Mutating a minibinder against gluconokinase

The target is gluconokinase from Paenibacillaceae.

Target sequence: MAITVYVISGPAGAGKSTTSKTIAAKLPRSAHIEGDLVDRMVVGGYEMPWLSDYHTGLIWRNIESLTRNFVRERHDVVIDYVAFPHNARAIAEALRGQDVAVKYVVLVMKEDELLRRDALRAPEYRMGERCLAGLREIRESRPDDRHVLDTTEMTVEEAVEAILEGTNWIVEGSA

Starting binder: MAAELIRLQYKYGLSSEEQRNIAEEIKYLMEEEGMTPEEVREELKDYKKVQEFFDVFMKEIEEKR

Co-folded model of the target and the binder:
């Protein structure tokens, strides 16, 4: 039975968490790794990830370790965190030789839809135009088009089906 | 500092990406546009989550000097 590791990236507000949870729930033996929970494991000496290459690196090293453990125990793994192409390649490299396919999926959404969803939040939770910064950062990392899924007009279920069924997501050199 | 950041993360479910997005804008407004902290706070006044993060961010910078 082949193991698949899903790296679900995308800007805040594009549905990474919901999509990731739904994927994991459809798989018979799976784990959902939320990068924000991994980030919050550090308490004493906590450094904001945006100010610390060390802390960001530690987050990814811990994600890798957890992923290896789950894969060793024959779980499919859904990694839910902002990942650039080099992060996906590092995961695939870390799993080389373990008969694992790594799917890298970058959820994107048109700016108007991200803003619309933000405006539907309770007023105190709104980000305003700051919700677009993540989309710009991801676009600047230039993921290959075959890894990009525009979910602007998709339901969660439609996005999940595309991710489960598609082979275009597979990181070159994995499987 | 750490306690206040943890409180905000719990209160708002503030993701590390959201924190980064806010921090990058604050740096841009202050370093490239030359805004004072008061000018930035006024710019952010309609966005409570962002404003509260700004206050923690500024406190963190001052403590690391």
């Amino acid at each position: 039975m082949a193991i698949t590791v899903y790296v679900i990236s995308g800007p805040a507000g594009a549905g990474k968490s919901t999509t990731s949870k739904t994927i994991a729930a459809k798989l018979p033996r799976s784990a959902h790794i939320e990068g924000d929970l991994v980030d919050r494991m550090v308490v004493g000496g906590y450094e904001m990830p945006w100010l610390s290459d060390y802390h960001t690196g530690l987050i990814w090293r811990n994600i890798e370790s957890l992923t290896r453990n789950f894969v060793r125990e024959r779980h499919d793994v859904v990694i839910d965190y902002v990942a650039f192409p080099h992060n996906a390649r590092a995961i695939a490299e870390a799993l080389r030789g373990q008969d694992v396919a790594v799917k890298y999926v970058v959820l994107v959404m048109k700016e108007d839809e991200l803003l619309r969803r933000d405006a539907l939040r309770a007023p105190e939770y709104r980000m305003g135009e700051r919700c677009l910064a993540g989309l710009r950062e991801i676009r600047e990392s230039r993921p290959d088009d075959r890894h990009v899924l525009d979910t602007t007009e998709m339901t969660v279920e439609e996005a999940v089906e595309a991710i489960l069924e598609g082979t275009n997501w597979i990181v070159e050199g994995s499987a | 500092m750490a306690a206040e950041l943890i409180r905000l993360q719990y209160k708002y479910g503030l993701s590390s990406e959201e924190q980064r997005n806010i921090a990058e804008e604050i740096k841009y407004l202050m370093e490239e546009e030359g805004m004072t902290p008061e000018e930035v706070r006024e710019e952010l006044k309609d966005y409570k989550k962002v404003q509260e993060f700004f206050d923690v961010f500024m406190k963190e910078i001052e403590e690391k000097r």

Every structure and outcome here is a computed prediction, with no experimental confirmation.

We begin with S16V/E17S/Q19M/L44M. The binder's S16 hydrogen-bonds to target D36 and Y81, E17 forms a salt bridge with target K16, Q19 rests on target W50, and L44 grazes target R130. What is the likely impact on binding? Positive, the prediction says, and this becomes the working design. V16 keeps a backbone bond to D36 and fits against target D39, P49 and Y81, while S17 gives up the salt bridge. Nonpolar packing may outweigh the lost polar contacts, though no mutation can be credited alone.

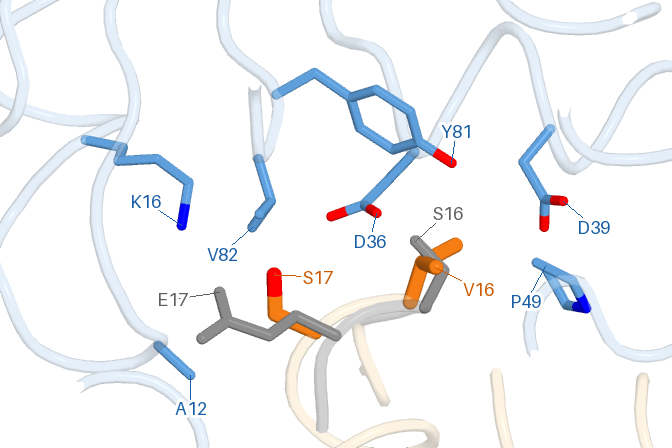
S16V/E17S, with old side chains gray, new ones orange and target residues, including K16, D36 and Y81, blue. Here and below, any dashes link polar atoms that lie close in one sampled model; only those that persist from model to model count as bonds in the text.

Does A2M/L5R/E18Y/M19L gain binding? The binder's A2 and L5 lie by target Y46, E18 pairs with target R121, and M19 meets target W50. No, it is predicted to be far worse, and we keep the working design. No reliable pose emerges, so the lost charge pair is only one possible cause.

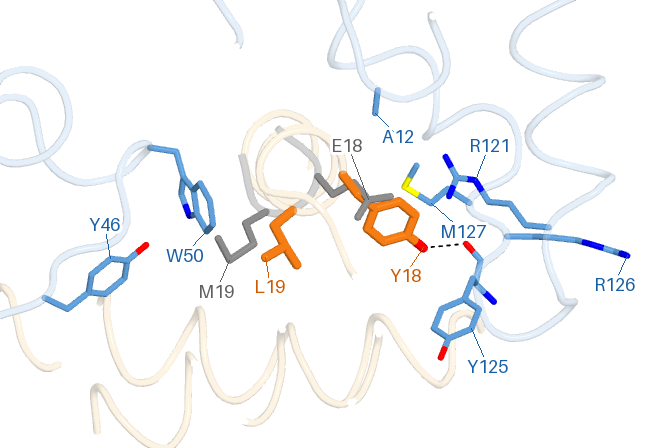
E18Y/M19L near target W50, R121 and M127.

Does V16Y/E18A/K49M push affinity up or down? The binder's V16 sits against target D39 and Y81, E18 pairs with target R121, and K49 bonds to the backbone of target E124 and Y125. Down, by the prediction, so we drop it. Y16 reaches target W50, but A18 and M49 hardly engage the target. Losing the salt bridge and hydrogen bonds probably costs more than the ring supplies.

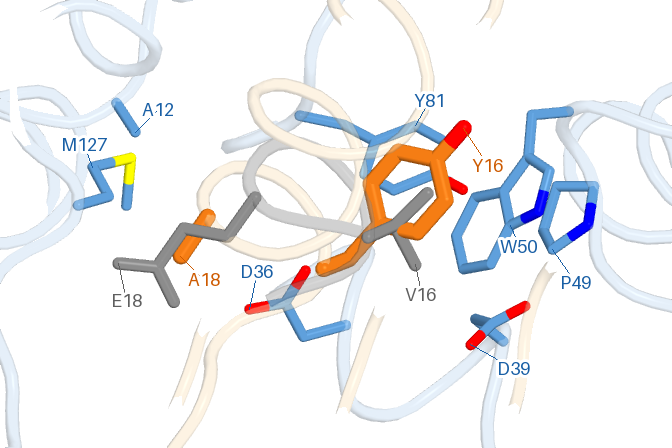
V16Y/E18A near target D36, W50, Y81 and M127.

Take N21S/E24L/E25D. The binder's N21 bonds to the backbone of target R130 and G134, E24 has no lasting partner, and E25 forms a salt bridge with R130. How should binding respond? It is predicted to improve, and we carry these mutations forward. S21 keeps the bonds, D25 touches R130 without the bridge, and L24 covers target A133 and E137. Replacing an acid beside the acidic E137 with a nonpolar group plausibly helps.

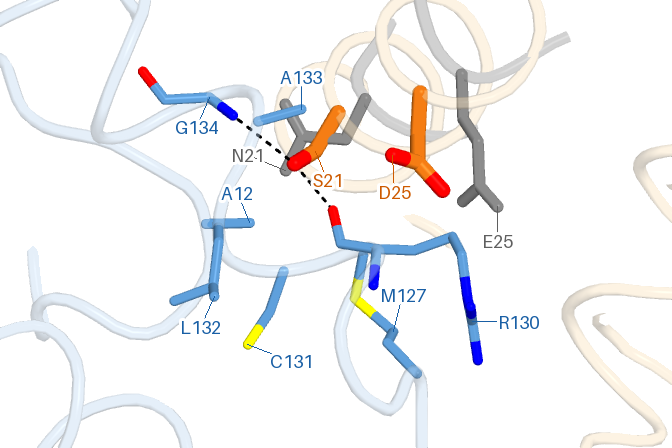
N21S/E25D near target R130, A133 and G134.

Would you expect a gain from L5I/Q9E/R20F? The binder's L5 lies against target Y46 and M48, Q9 meets target R40, and R20 touches target W50 and F84 while pairing with E137. No, the predicted loss is large, and the design is discarded. Its placement is uncertain, but phenylalanine cannot form arginine's salt bridge, which may contribute.

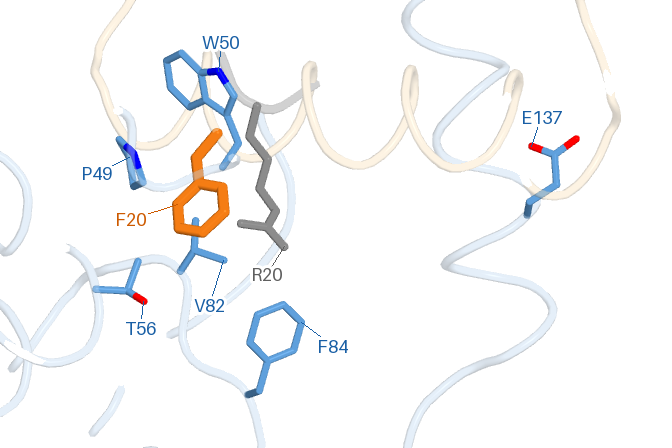
R20F near target W50, F84 and E137.

Which way does A2V/D25N/Y47F move affinity? The binder's A2 brushes target V43 and Y46, D25 touches target R130, and Y47 lies along target R126, M127, G128 and R130. Neither way, the prediction suggests, so the working design stands. N25 and F47 keep the same partners, implying that the acid's charge and the tyrosine's hydroxyl matter little here.

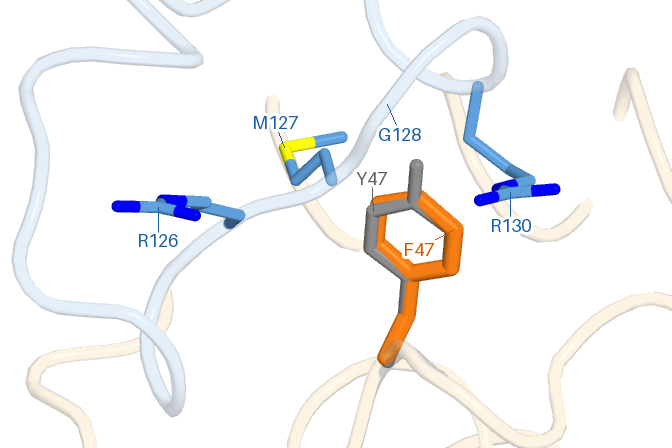
Y47F beside target R126, M127, G128 and R130.

Consider V16L/V56A/K64Q. The binder's V16 nestles among target D36, D39, P49 and Y81, while V56 and K64 just reach target M48 and E47, respectively. What is the effect on binding? Negative, as modelled, so we leave it behind. L16 loses Y81, and the binder's first helix loses contacts with target Y46 and R40. Perhaps the longer side chain nudges the binder out of place.

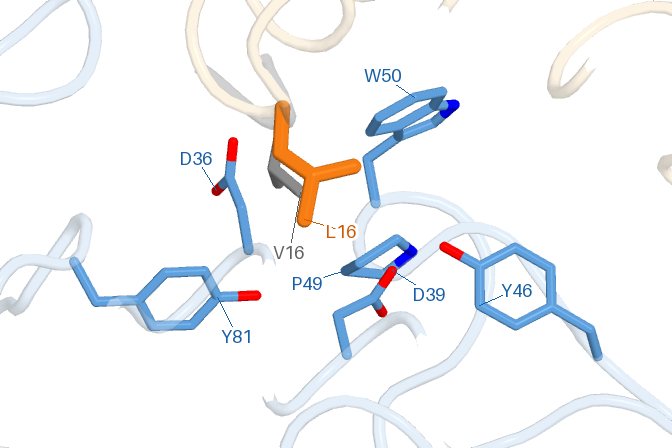
V16L near target D36, D39, P49 and Y81.

Should L24F/V50R/E60D count as a gain in binding? The binder's L24 covers target A133 and E137, V50 meets target M127 and R130, and E60 touches target M48. No, it is predicted to lose heavily and is set aside. There is no dependable pose to inspect, though an arginine beside R130 could bring both crowding and repulsion.

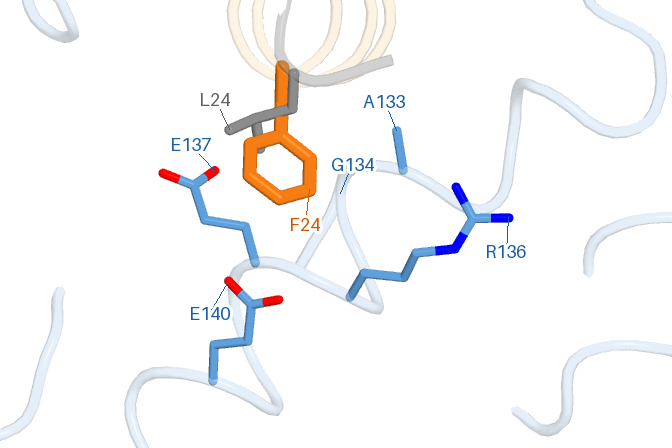
L24F near target A133, R136 and E137.

In G13D/A23S/Y28E, the binder's G13 and Y28 start without stable partners, and A23 rests against target W50. Does affinity rise or fall? It is predicted to rise, giving us a new working design. S23 adds a hydrogen bond to W50, E28 forms a salt bridge with target R136, and D13 only skims target Y125. The new polar pairings probably explain the gain, with serine small enough to preserve the packing.

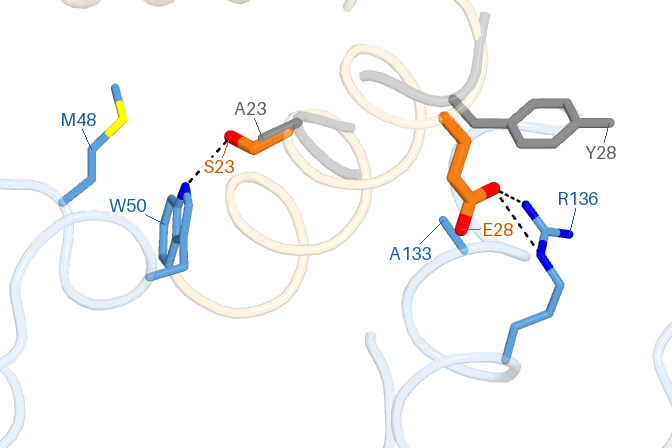
A23S/Y28E near target W50 and R136.

How would you judge L5V/S17L/F57V? The binder's L5 touches target Y46 and M48, S17 sits by target A12 and hydrogen-bonds to target K16, and F57 also meets M48. The predicted effect is strongly negative, and we pass it over. V5 retreats from its partners, while L17 reaches target V82 but loses the hydrogen bond. The binder's neighbouring V16 loses target W50 and Y81, suggesting that leucine fits poorly at 17.

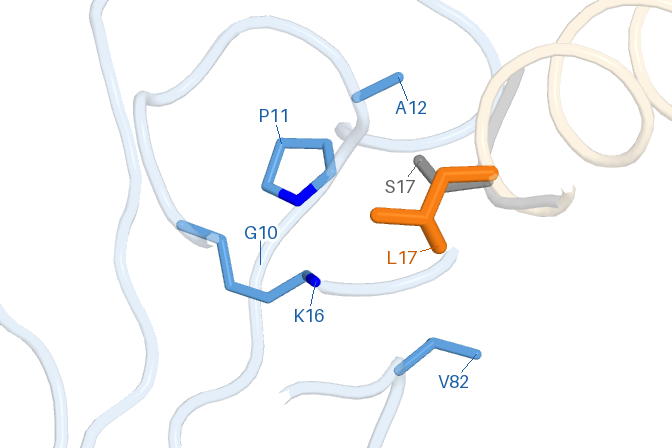
S17L near target A12, K16 and V82.

Is there binding to be gained from K48P/I61L/K64R? The binder's K48 and I61 have no consistent contacts, and K64 grazes target E47 and L51. Yes, a gain is predicted, and these mutations join the working design. P48 meets target E124, L61 meets L51, and R64 pairs with E47 while bonding to the L51 backbone. Arginine's broad charged tip can serve several partners, which may help secure the end of the last helix.

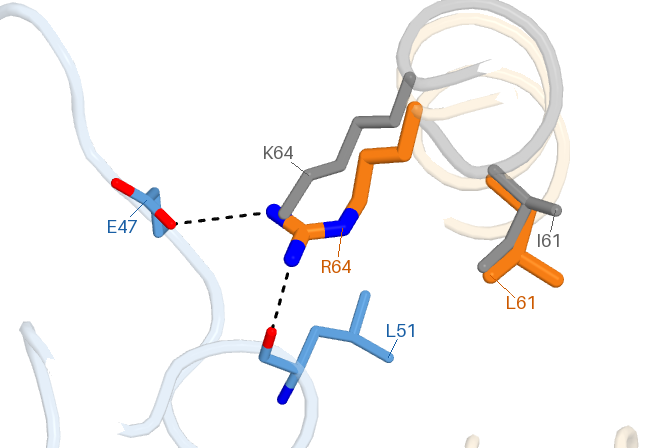
K64R/I61L beside target E47 and L51.

Now try Q9L/S21T/K49F. The binder's Q9 hydrogen-bonds to target R40, S21 to the backbone of target R130, C131 and G134, and K49 to that of target Y125. Up or down? Far down in predicted affinity, so the working design stays. T21 retains its bonds, but L9 shifts to target Y46 and F49 merely rests against target Y125 and M127. The hydrogen bonds lost at 9 and 49 are the likelier cause.

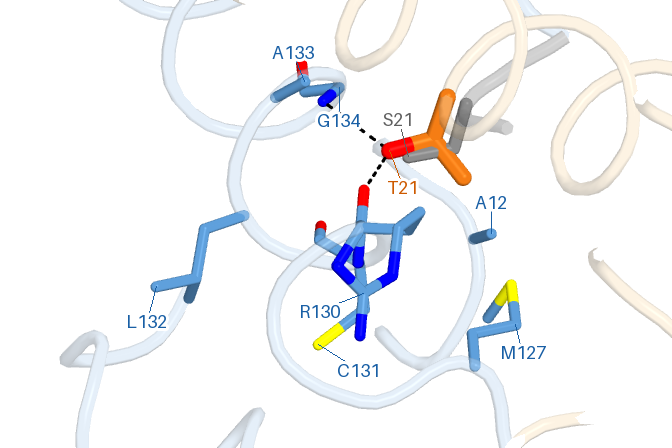
S21T near target R130, C131 and G134.

What does L5M/L14E/Y47Q/L61N do to binding? The binder's L5 meets target Y46 and M48, L14 bonds through its backbone to target R40, Y47 lines target R126 to G128, and L61 touches target L51. The computed effect is sharply negative, and we reject the design. No trustworthy pose shows why, but making several packing residues polar could weaken separate patches at once.

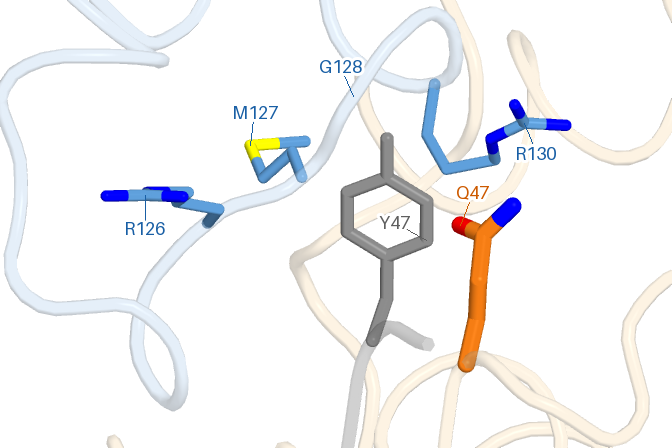
Y47Q laid onto the earlier design's pose, beside target R126, M127, G128 and R130.

Does V16A/D25E/F57Y improve binding? The binder's V16 contacts target D36, D39, W50 and Y81, D25 now pairs with target R130, and F57 covers target M48 and L51. No, predicted binding weakens, and nothing is kept. Y57 holds the same partners, but A16 retains only its backbone bond. E25 switches its salt bridge to target R136 and approaches the acidic target E129. Lost packing and charge repulsion may both contribute.

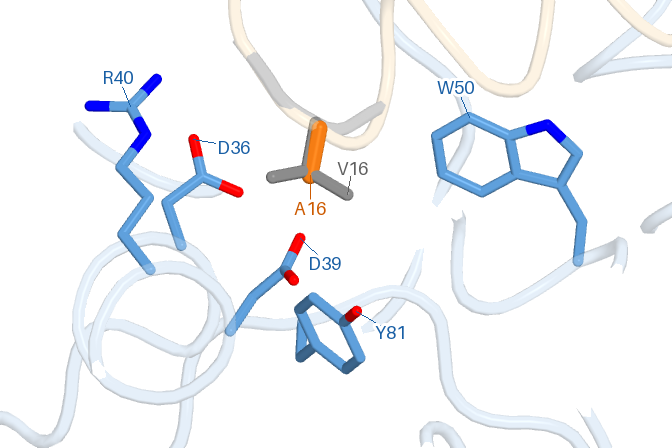
V16A near target D36, D39, W50 and Y81.

Where does M1Q/S23N/K49V send affinity? The binder's M1 touches target Y46, S23 bonds to target W50, and K49 bonds to the backbone of target Y125. Steeply down in the prediction, so we stay with the working design. N23 keeps its bond, but Q1 disengages and V49 touches Y125 without bonding. Valine's inability to donate a side-chain hydrogen bond may be part of the cost.

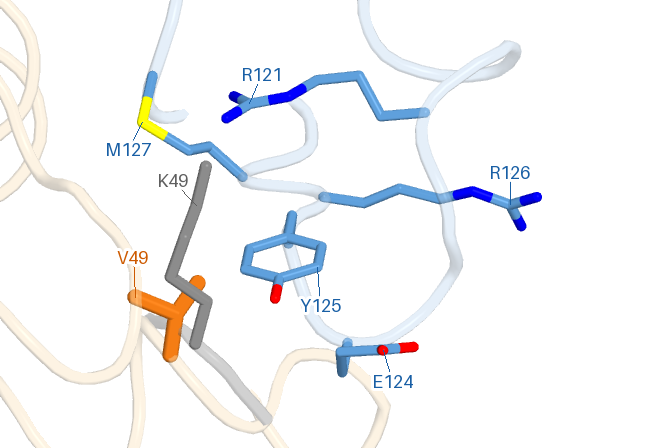
K49V near target R121, E124 and Y125.

With R7E/L29K/M58I, the binder's R7 and M58 begin without regular contacts, and L29 only brushes target R130. How would you describe the impact on binding? Negligible, as computed, and the mutations are not adopted. K29 pairs with target E129 but sits near the positive R130, which loses its salt bridge to the binder's D25. These changes may simply cancel.

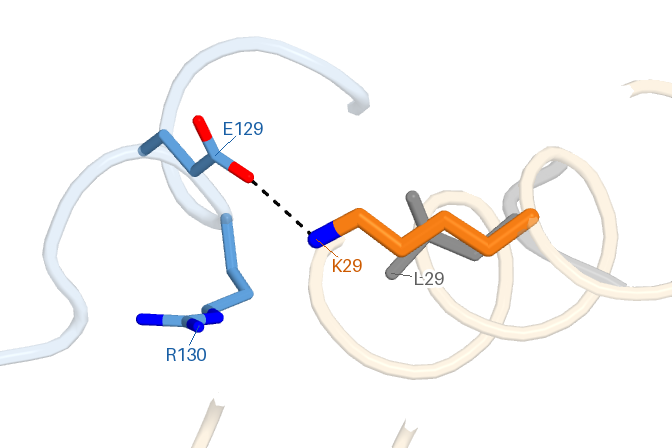
L29K beside target E129 and R130.

Would I22Y/L29I/K49R/F53H bind more tightly? The binder's I22 meets target M127 and R130, L29 grazes R130, K49 bonds to target Y125, and F53 touches target M48. No, it is predicted to bind far less well, and we keep the working design. Without a credible pose the cause stays open, though tyrosine may be too bulky at 22.

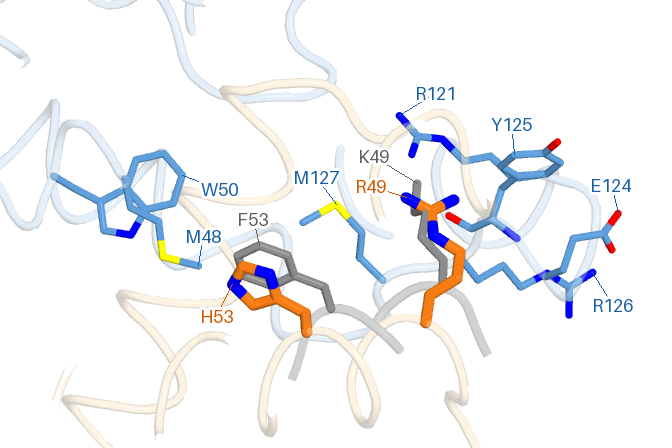
K49R/F53H near target M48, R121 and Y125.

The best design overall combines S16V/E17S/Q19M/L44M, N21S/E24L/E25D, G13D/A23S/Y28E and K48P/I61L/K64R. It is predicted to bind far better than the start, with a confidently modelled interface.

Final sequence: MAAELIRLQYKYDLSVSEMRSISLDIKELMEEEGMTPEEVREEMKDYPKVQEFFDVFMKELEERR

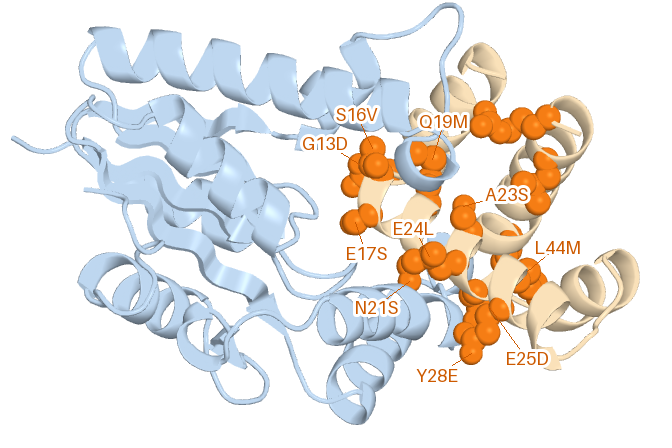
The whole final complex, with the target pale blue, the binder pale orange and side chains that differ from the start as orange spheres.

So what does this target want from a binder? The predictions favor an interface centred on the second helix, although mutations came in groups and each positional preference is an inference. They favor valine at 16 against target Y81, and small hydrogen-bonding serines at 17, 21 and 23, facing target K16, the backbone around C131, and W50. Nonpolar binder residues at 19, 22 and 24 cover target W50, M127 and A133. The binder's E18, R20, D25 and E28 complement the charges of target R121, E137, R130 and R136, respectively.

Around that helix, the predictions favor leucine at 5 against target Y46 and M48, glutamine at 9 for target R40, an aromatic ring at 47 along the target's M127 loop, and lysine at 49 for the backbone of target Y125. The binder's nonpolar V50, F53, F57 and L61 cover target M127, M48 and L51, with arginine at 64 pairing with target E47.

The same predictions argue against replacing the binder's L5 or K49, making position 16 larger or smaller than valine, giving up the salt bridges at 18 and 20, or putting a positive charge at 50. They also suggest that a new contact is worth little if it displaces an existing one.